# Editing a nanobody against a DUF2087 protein

The target is a DUF2087 domain-containing protein from Eubacteriales. Its site is mostly loop, with contributions from a helix and a strand.

Target sequence: MDLKSELRNYLDDEGRLKLYPSKKKYKILSLMFFASKFEKGVSYTEKEVNEILDKAHTFNDRCLIRRELFNKGFLGRLDDCSKYWLEEKQPELNDFKLD

Starting nanobody: QVQLVETGGGLVQAGGSLRLSCAASGRSISKLNVAWFRQAPGTEREFVALIFESDRTLYADSVKGRFVISRDNDKNMAYLQMNSLKSEDTAIYYCGAIEMIDPSEIYKASGYKYWGQGTQVTVSS

In silico complex, binder last:
């Protein structure tokens, strides 16, 4: 599965996501794209998460992306949001109802 | 508790090669970030290489292209293959590890929780 090919209409020439898709399939693929920017076994502060997201998209909505990554199970976090990490078992398209 | 033991140090001529080994016990190395640091007399421990839990690697600029970090999860071992050795590579080499590394601490010895006793590498002219 090639995320760049699937997201080609949503990426700019520098490989950054230009908009957050409205269709659920492409929302999930976009979150998979953002999750790919994180390293397993690394504990991130919220500022560090924001910096990674800011480099990966152009529509200035890091808070939406960060919340979606957590809510859909790509990132874990402490209750006070002081630390984030890439969840060991990453969600796949088949884990979501796509209608 | 994780215990780490380094082996493979020794005396080698400049231009030569050595392979250091880091045996882990108490926890699977597949769940750890593993790094090599080195310390020459009168200096602090210096970052050499890191292998993330994901197997992605990072190297200090001074060793890039000459050293290769790797691991073997079945044997619970990490390795540092050192090629094209120079006299300035002479140091005690330490294997360090931690379950979850902070990005700001990657290059610092304080970022790692478990340590071996070190193995001496001496590179002669």
């Amino acid at each position: 599965m090639d995320l760049k090919s699937e997201l080609r209409n949503y990426l700019d020439d520098e490989g950054r996501l230009k908009l957050y898709p409205s269709k659920k399939k492409y929302k999930i693929l976009s979150l998979m794209f953002f999750a790919s920017k994180f390293e397993k076994g690394v504990s991130y502060t919220e500022k560090e998460v924001n910096e990674i997201l800011d480099k990966a998209h152009t529509f200035n909505d890091r808070c939406l992306i960060r919340r979606e990554l957590f809510n859909k199970g790509f990132l874990g976090r402490l209750d006070d949001c002081s630390k984030y990490w890439l969840e060991e078992k990453q969600p796949e398209l088949n884990d979501f109802k796509l209608d | 508790q994780v215990q780490l033991v380094e082996t493979g140090g020794g005396l080698v001529q400049a231009g030569g090669s050595l392979r250091l080994s880091c045996a882990a016990s108490g926890r699977s190395i597949s769940k750890l970030n593993v790094a090599w640091f080195r310390q020459a007399p009168g200096t602090e421990r210096e970052f050499v290489a890191l292998i993330f839990e994901s197997d992605r690697t990072l190297y200090a600029d001074s060793v890039k292209g000459r050293f290769v970090i790797s691991r073997d999860n079945d044997k619970n071992m990490a390795y540092l293959q050192m090629n094209s050795l120079k006299s300035e590579d002479t140091a005690i080499y330490y294997c360090g590890a931690i379950e979850m590394i902070d990005p700001s601490e990657i290059y610092k010895a304080s970022g790692y929780k478990y340590w071996g006793q070190g193995t001496q590498v001496t590179v002669s002219s």

Numbering is sequential along each chain, not by an antibody scheme. Every structure and outcome here is computed, and nothing has been measured.

The site centres on target residues E39 to Y44, with E48, K83, W85 and E88 nearby. The binder's CDR3 runs along target G41 to Y44, CDR2 faces target E39, and CDR1 reaches target G41 and E88. Each mutant is built from and compared with the working design, initially the starting nanobody. All edits are to the binder.

## 1. S54M

S54M is predicted to weaken binding. In CDR2, S54 hydrogen-bonds to target E39, whereas the mutant has no reliable placement. Methionine is larger and lacks a hydroxyl, so lost bonding or crowding may be responsible.

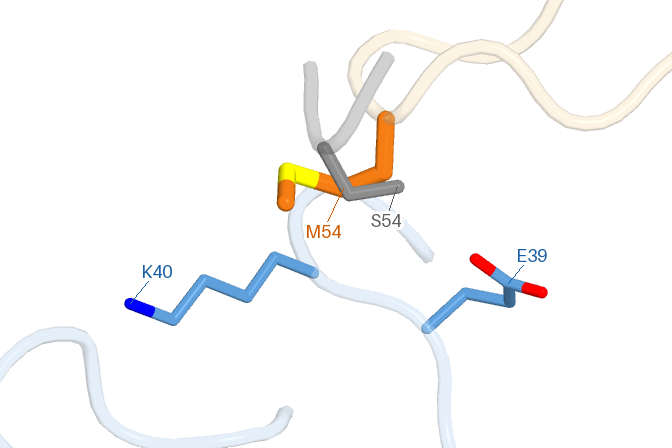
S54M beside target E39 and K40, with the old side chain gray, the new one orange and target residues blue. Here and below, any dashes link polar atoms that lie close in one sampled model; a bond that most other predictions lack is treated as absent in the text.

## 2. I101Y

I101Y is predicted to destabilize the complex. In CDR3, I101 pairs its backbone with target G41 and S43 and rests against V42. The mutant's pose is uncertain, but a bulky ring might disturb that close pairing.

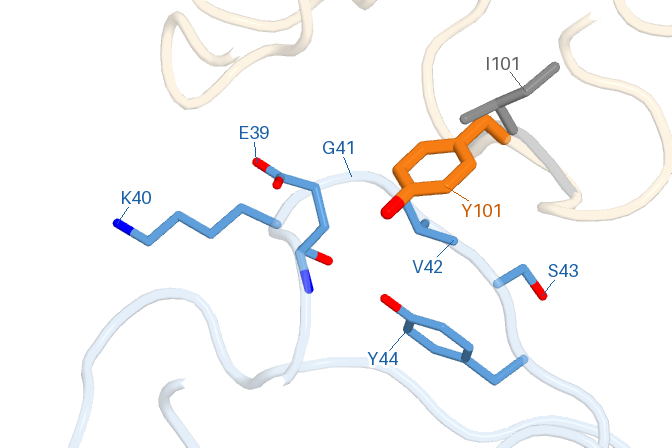
I101Y laid onto the earlier pose, beside target E39 through Y44.

## 3. F52N

The F52N mutant is predicted to bind more weakly. The CDR2 phenylalanine lies against target E39 and V42, and no dependable pose emerges without it. Small, polar asparagine probably cannot replace its broad nonpolar face.

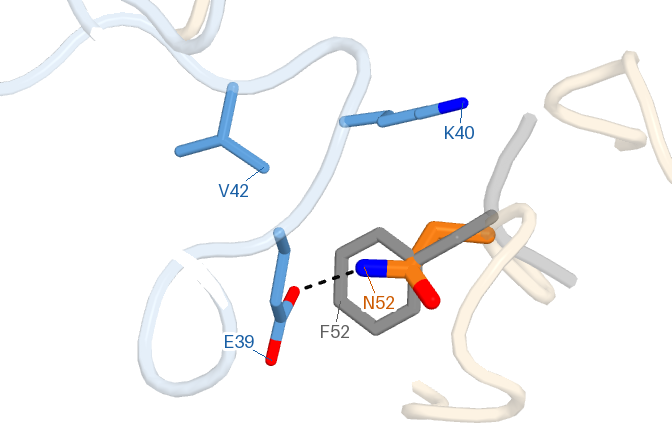
F52N with target E39, K40 and V42.

## 4. E53R+M100I+P103L

E53R+M100I+P103L is predicted to be damaging. In the working design, E53 sits near the like-charged target E88, M100 covers target G41, V42, S43 and W85, and P103 meets target V42, Y44 and E48. The mutant cannot be placed reliably, and the edits' effects are not separable here.

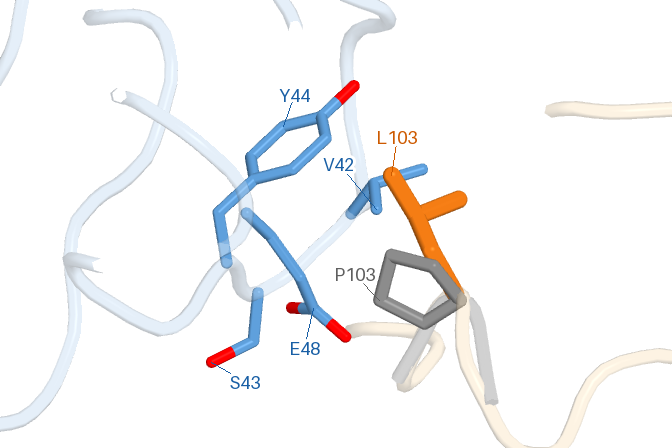
P103L overlaid on the earlier pose, with target V42, S43, Y44 and E48.

## 5. F52K+I101L+S104K

Together, F52K+I101L+S104K is predicted to be harmful. Binder F52 and I101 both contact target V42, while S104 grazes target E48. The new contacts are uncertain, though disrupted nonpolar packing around that valine is a plausible cause.

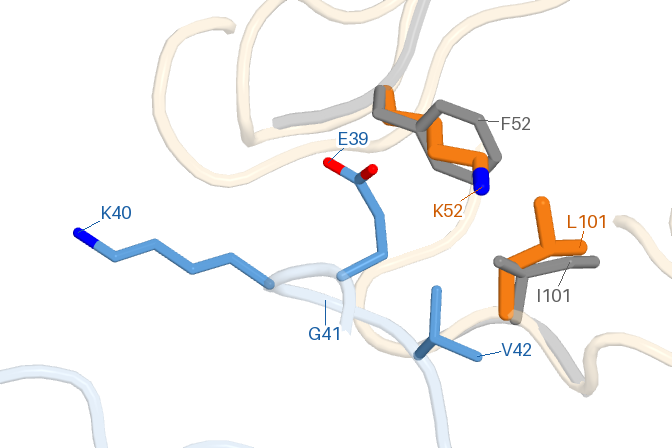
I101L and F52K superposed on the earlier pose, beside target E39 through V42.

## 6. P103L

P103L alone is predicted to strengthen binding greatly. Leucine keeps proline's contacts with target V42, Y44 and E48 and gains a backbone hydrogen bond to target S43. Proline has no amide hydrogen to donate, so the edit likely extends the backbone pairing along CDR3.

Mutant 4's setback therefore seems to involve its other edits. P103L is carried into the working design.

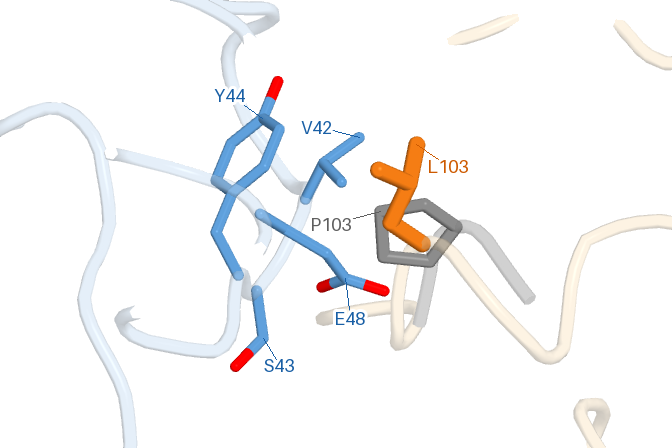
P103L against target V42, S43, Y44 and E48.

## 7. E53D+R56H+I101N

E53D+R56H+I101N is predicted to destabilize the complex severely. Beforehand, binder E53 brushes target K40 and G41, R56 forms a salt bridge with target E39, and I101 lies on target V42. No trustworthy pose remains. Mostly neutral histidine may forfeit the bridge, and polar asparagine the packing.

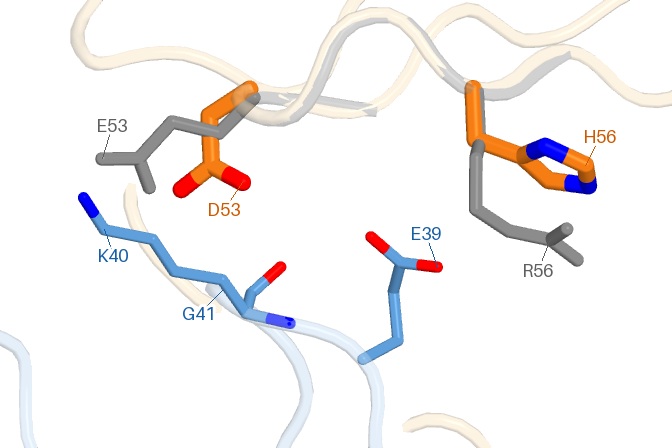
R56H and E53D laid onto the earlier pose, with target E39, K40 and G41.

## 8. F52I+S54N+S104G

With F52I+S54N+S104G, the nanobody is predicted to bind much more weakly. The edits remove the ring and hydroxyl that meet target E39, along with a faint contact to target E48. The resulting pose is doubtful, and reshaping CDR2 is one possible explanation.

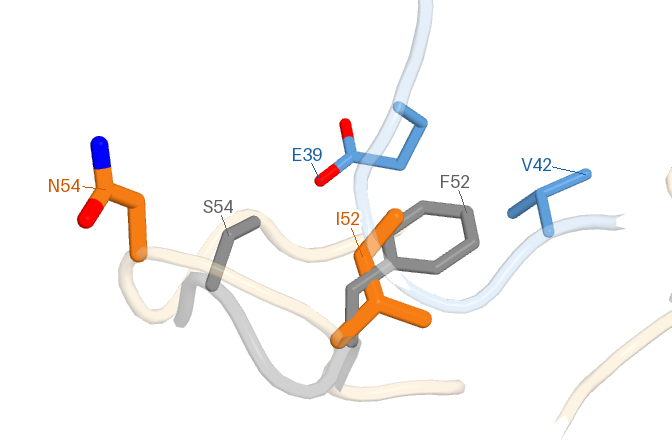
F52I and S54N overlaid on the earlier pose, near target E39 and V42.

## 9. F52A+R56K+D102N

F52A+R56K+D102N is predicted to be very harmful. Binder A52 has no stable contact, and K56 keeps the salt bridge to target E39 without arginine's packing. Binder N102 trades a salt bridge with target K83 for glancing contacts with S43 and K83, while binder M100 loses target S43. The losses probably add up, despite the preserved charge at position 56.

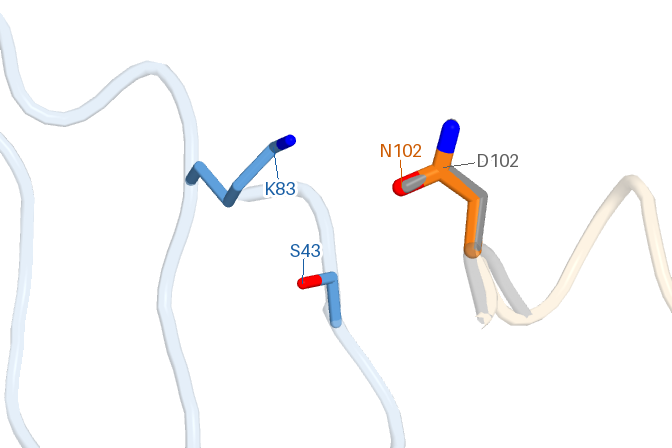
D102N with target S43 and K83.

## 10. F52Y+S54K+D102Q

F52Y+S54K+D102Q is predicted to weaken binding sharply. It adds a hydroxyl to the ring on target V42, puts a long side chain where serine bonds to target E39, and removes the charge facing target K83. Without a credible pose, the contacts cannot show which matters.

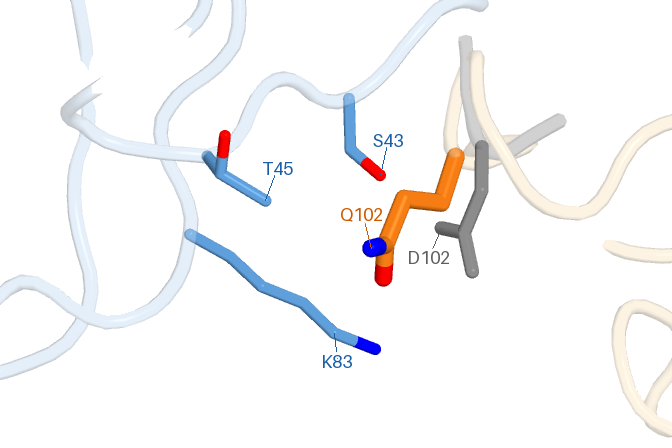
D102Q near target S43, T45 and K83.

## 11. F52L+D102H+S104I

The combination F52L+D102H+S104I is predicted to be highly damaging. Binder L52 still reaches target E39 but not V42. Binder H102 replaces the salt bridge to target K83 with a hydrogen bond to S43, and position 104 still only skims target E48. Lost aromatic coverage would fit the F52N result, although it is not isolated here.

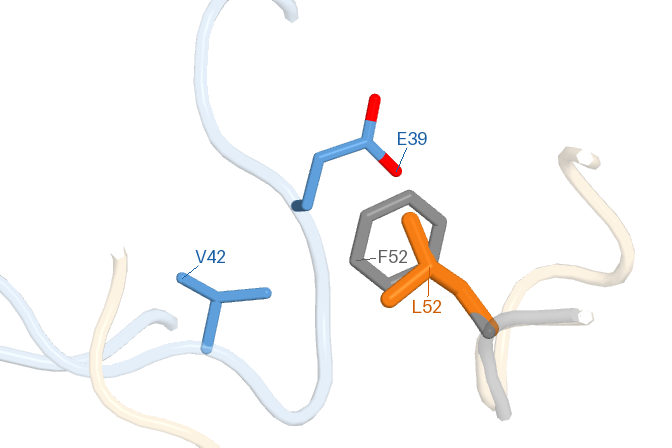
F52L beside target E39 and V42.

## 12. N33I

N33I is predicted to be tolerated, with little change either way. This CDR1 position exchanges a hydrogen bond to the backbone of target G41 for packing against the same residue, while binder M100 loses contact with target S43. The changes may roughly cancel, and the working design keeps N33.

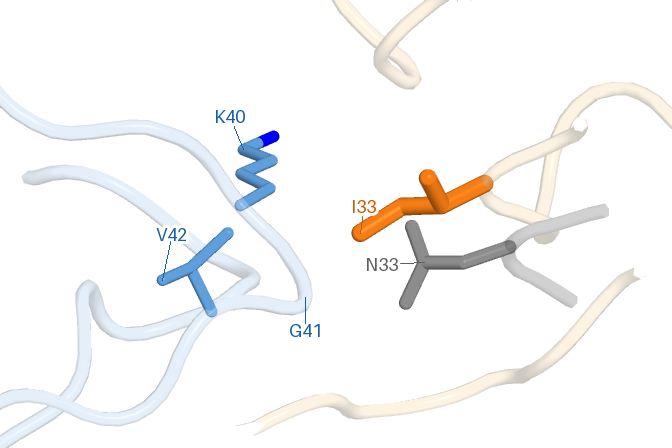
N33I with target K40, G41 and V42.

## 13. M100I

M100I is predicted to weaken binding. Isoleucine retains contact with target G41, V42 and S43 but loses W85. Methionine's longer, flexible chain appears better able to reach that indole ring, which may partly explain mutant 4.

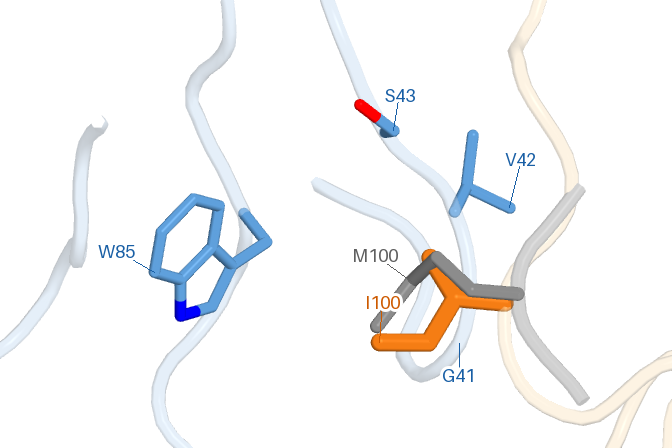
M100I among target G41, V42, S43 and W85.

## 14. E53R

E53R is predicted to be harmless but no real gain. Glutamate lightly touches target K40 and G41, whereas R53 makes a backbone hydrogen bond to target D95 in a different binding pose. That shift makes the charge reversal hard to interpret, and the edit is not kept.

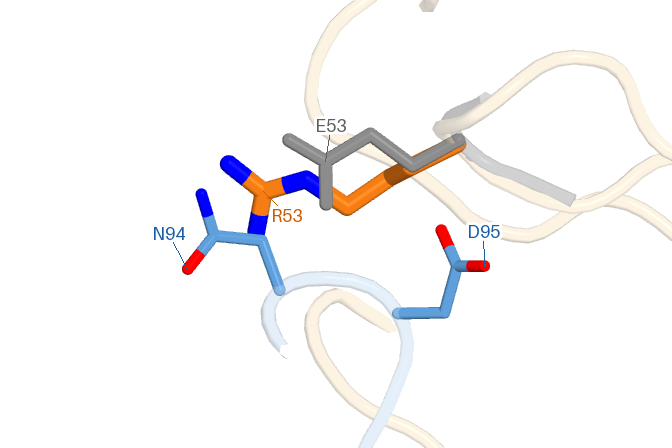
E53R near target N94 and D95, with the old binder laid onto the new pose.

## 15. N33S+L103V+S104N

N33S+L103V+S104N is predicted to destabilize the complex greatly. Binder N33 bonds to target G41, L103 sits against target V42, Y44 and E48, and S104 is peripheral. The mutant's placement is unclear, but shorter valine may underfill the space leucine occupies.

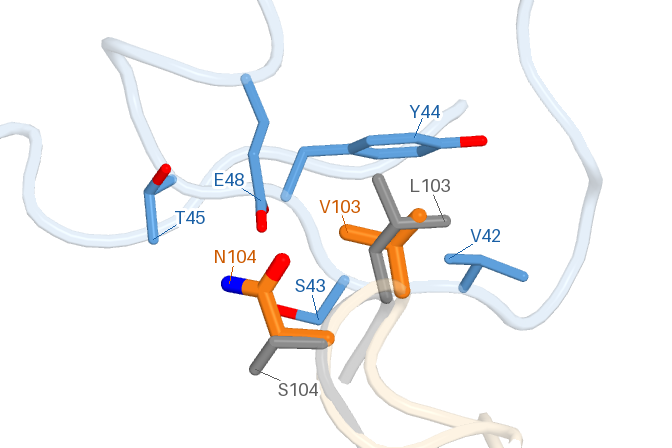
L103V and S104N superposed on the earlier pose, with target V42 through T45 and E48.

## 16. N33F+S54I+R56L

The N33F+S54I+R56L mutant is predicted to bind far more weakly. Polar partners of target G41 and E39 all become hydrophobic, and no convincing pose results. Leaving the target's carboxylate without its hydrogen bond and countercharge is probably costly.

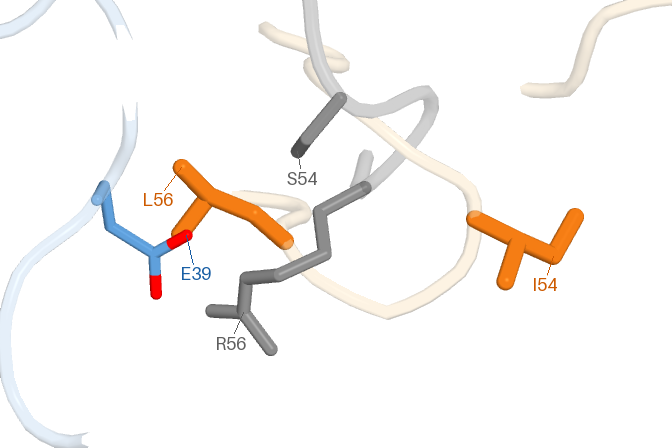
R56L and S54I around target E39.

## 17. F52I+S54D+L103I

F52I+S54D+L103I is predicted to be severely damaging. It removes the ring from target V42, introduces an acid where serine bonds to target E39, and changes the branching of the side chain on target Y44. Repulsion and poorer fit are both plausible, but the pose is too uncertain to tell.

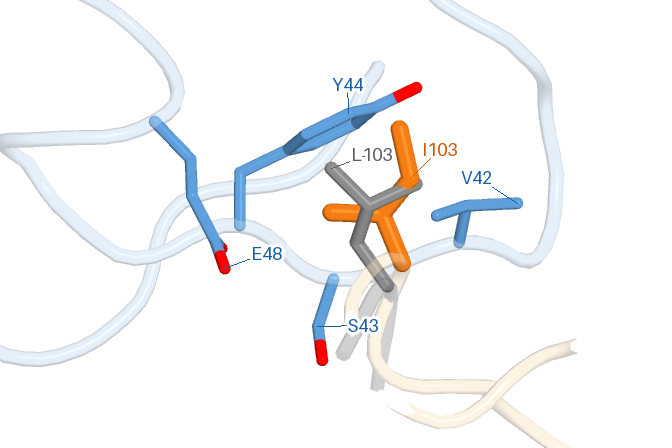
L103I with target V42, S43, Y44 and E48.

## 18. I29L+N33I+D102P

I29L+N33I+D102P is predicted to stabilize the complex. CDR1 position 29 has no persistent target contact before or after, and I33 again swaps a hydrogen bond for packing against target G41. Binder P102 gives up the salt bridge to target K83 and only brushes V42 and S43.

These contacts do not explain the gain. Proline might hold CDR3 in its bound shape, but only N33I has been tried alone, with a neutral result. All three edits enter the working design.

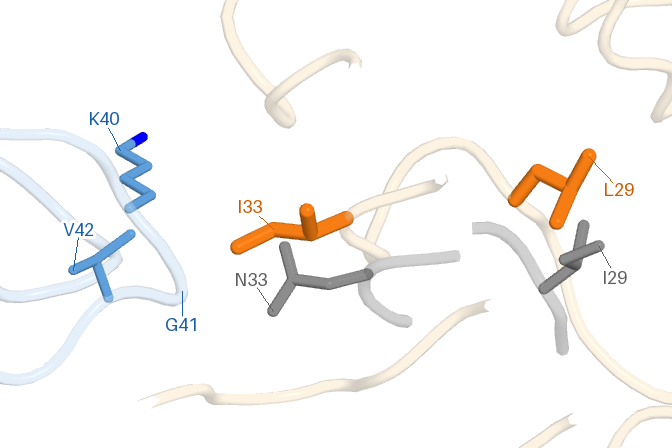
N33I and I29L with target K40, G41 and V42.

## The resulting design

The best design is I29L+N33I+D102P+P103L. It is predicted to bind much more tightly than the starting nanobody, with a confidently modelled interface.

Final sequence: QVQLVETGGGLVQAGGSLRLSCAASGRSLSKLIVAWFRQAPGTEREFVALIFESDRTLYADSVKGRFVISRDNDKNMAYLQMNSLKSEDTAIYYCGAIEMIPLSEIYKASGYKYWGQGTQVTVSS

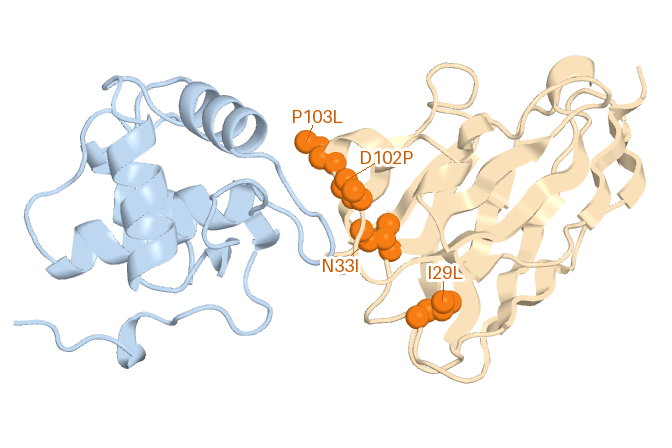
The whole final complex, with the target pale blue, the binder pale orange and side chains that differ from the start as orange spheres.

## What this target wants

The predictions favor a CDR3 whose backbone pairs with target G41 and S43 through binder positions 101 and 103. Leucine at 103 gives the clearest gain, offering both an amide hydrogen and a side chain that covers target V42, Y44 and E48. Isoleucine is preferred to tyrosine at 101, and methionine at 100 has the reach for target W85.

In CDR2, the predictions favor F52 across target E39 and V42, with the small hydroxyl of S54 and the positive charge of R56 directed at target E39. The evidence for R56 comes only from combined edits. Binder K31 retains its salt bridge to target E88 but is untested.

There is more freedom at binder positions 33 and 53, and the salt bridge from 102 is dispensable in the final combination. The changes to avoid, on these predictions, are replacing F52, shortening M100, adding bulk at 101, leaving proline at 103 and stripping target E39 of its polar partners.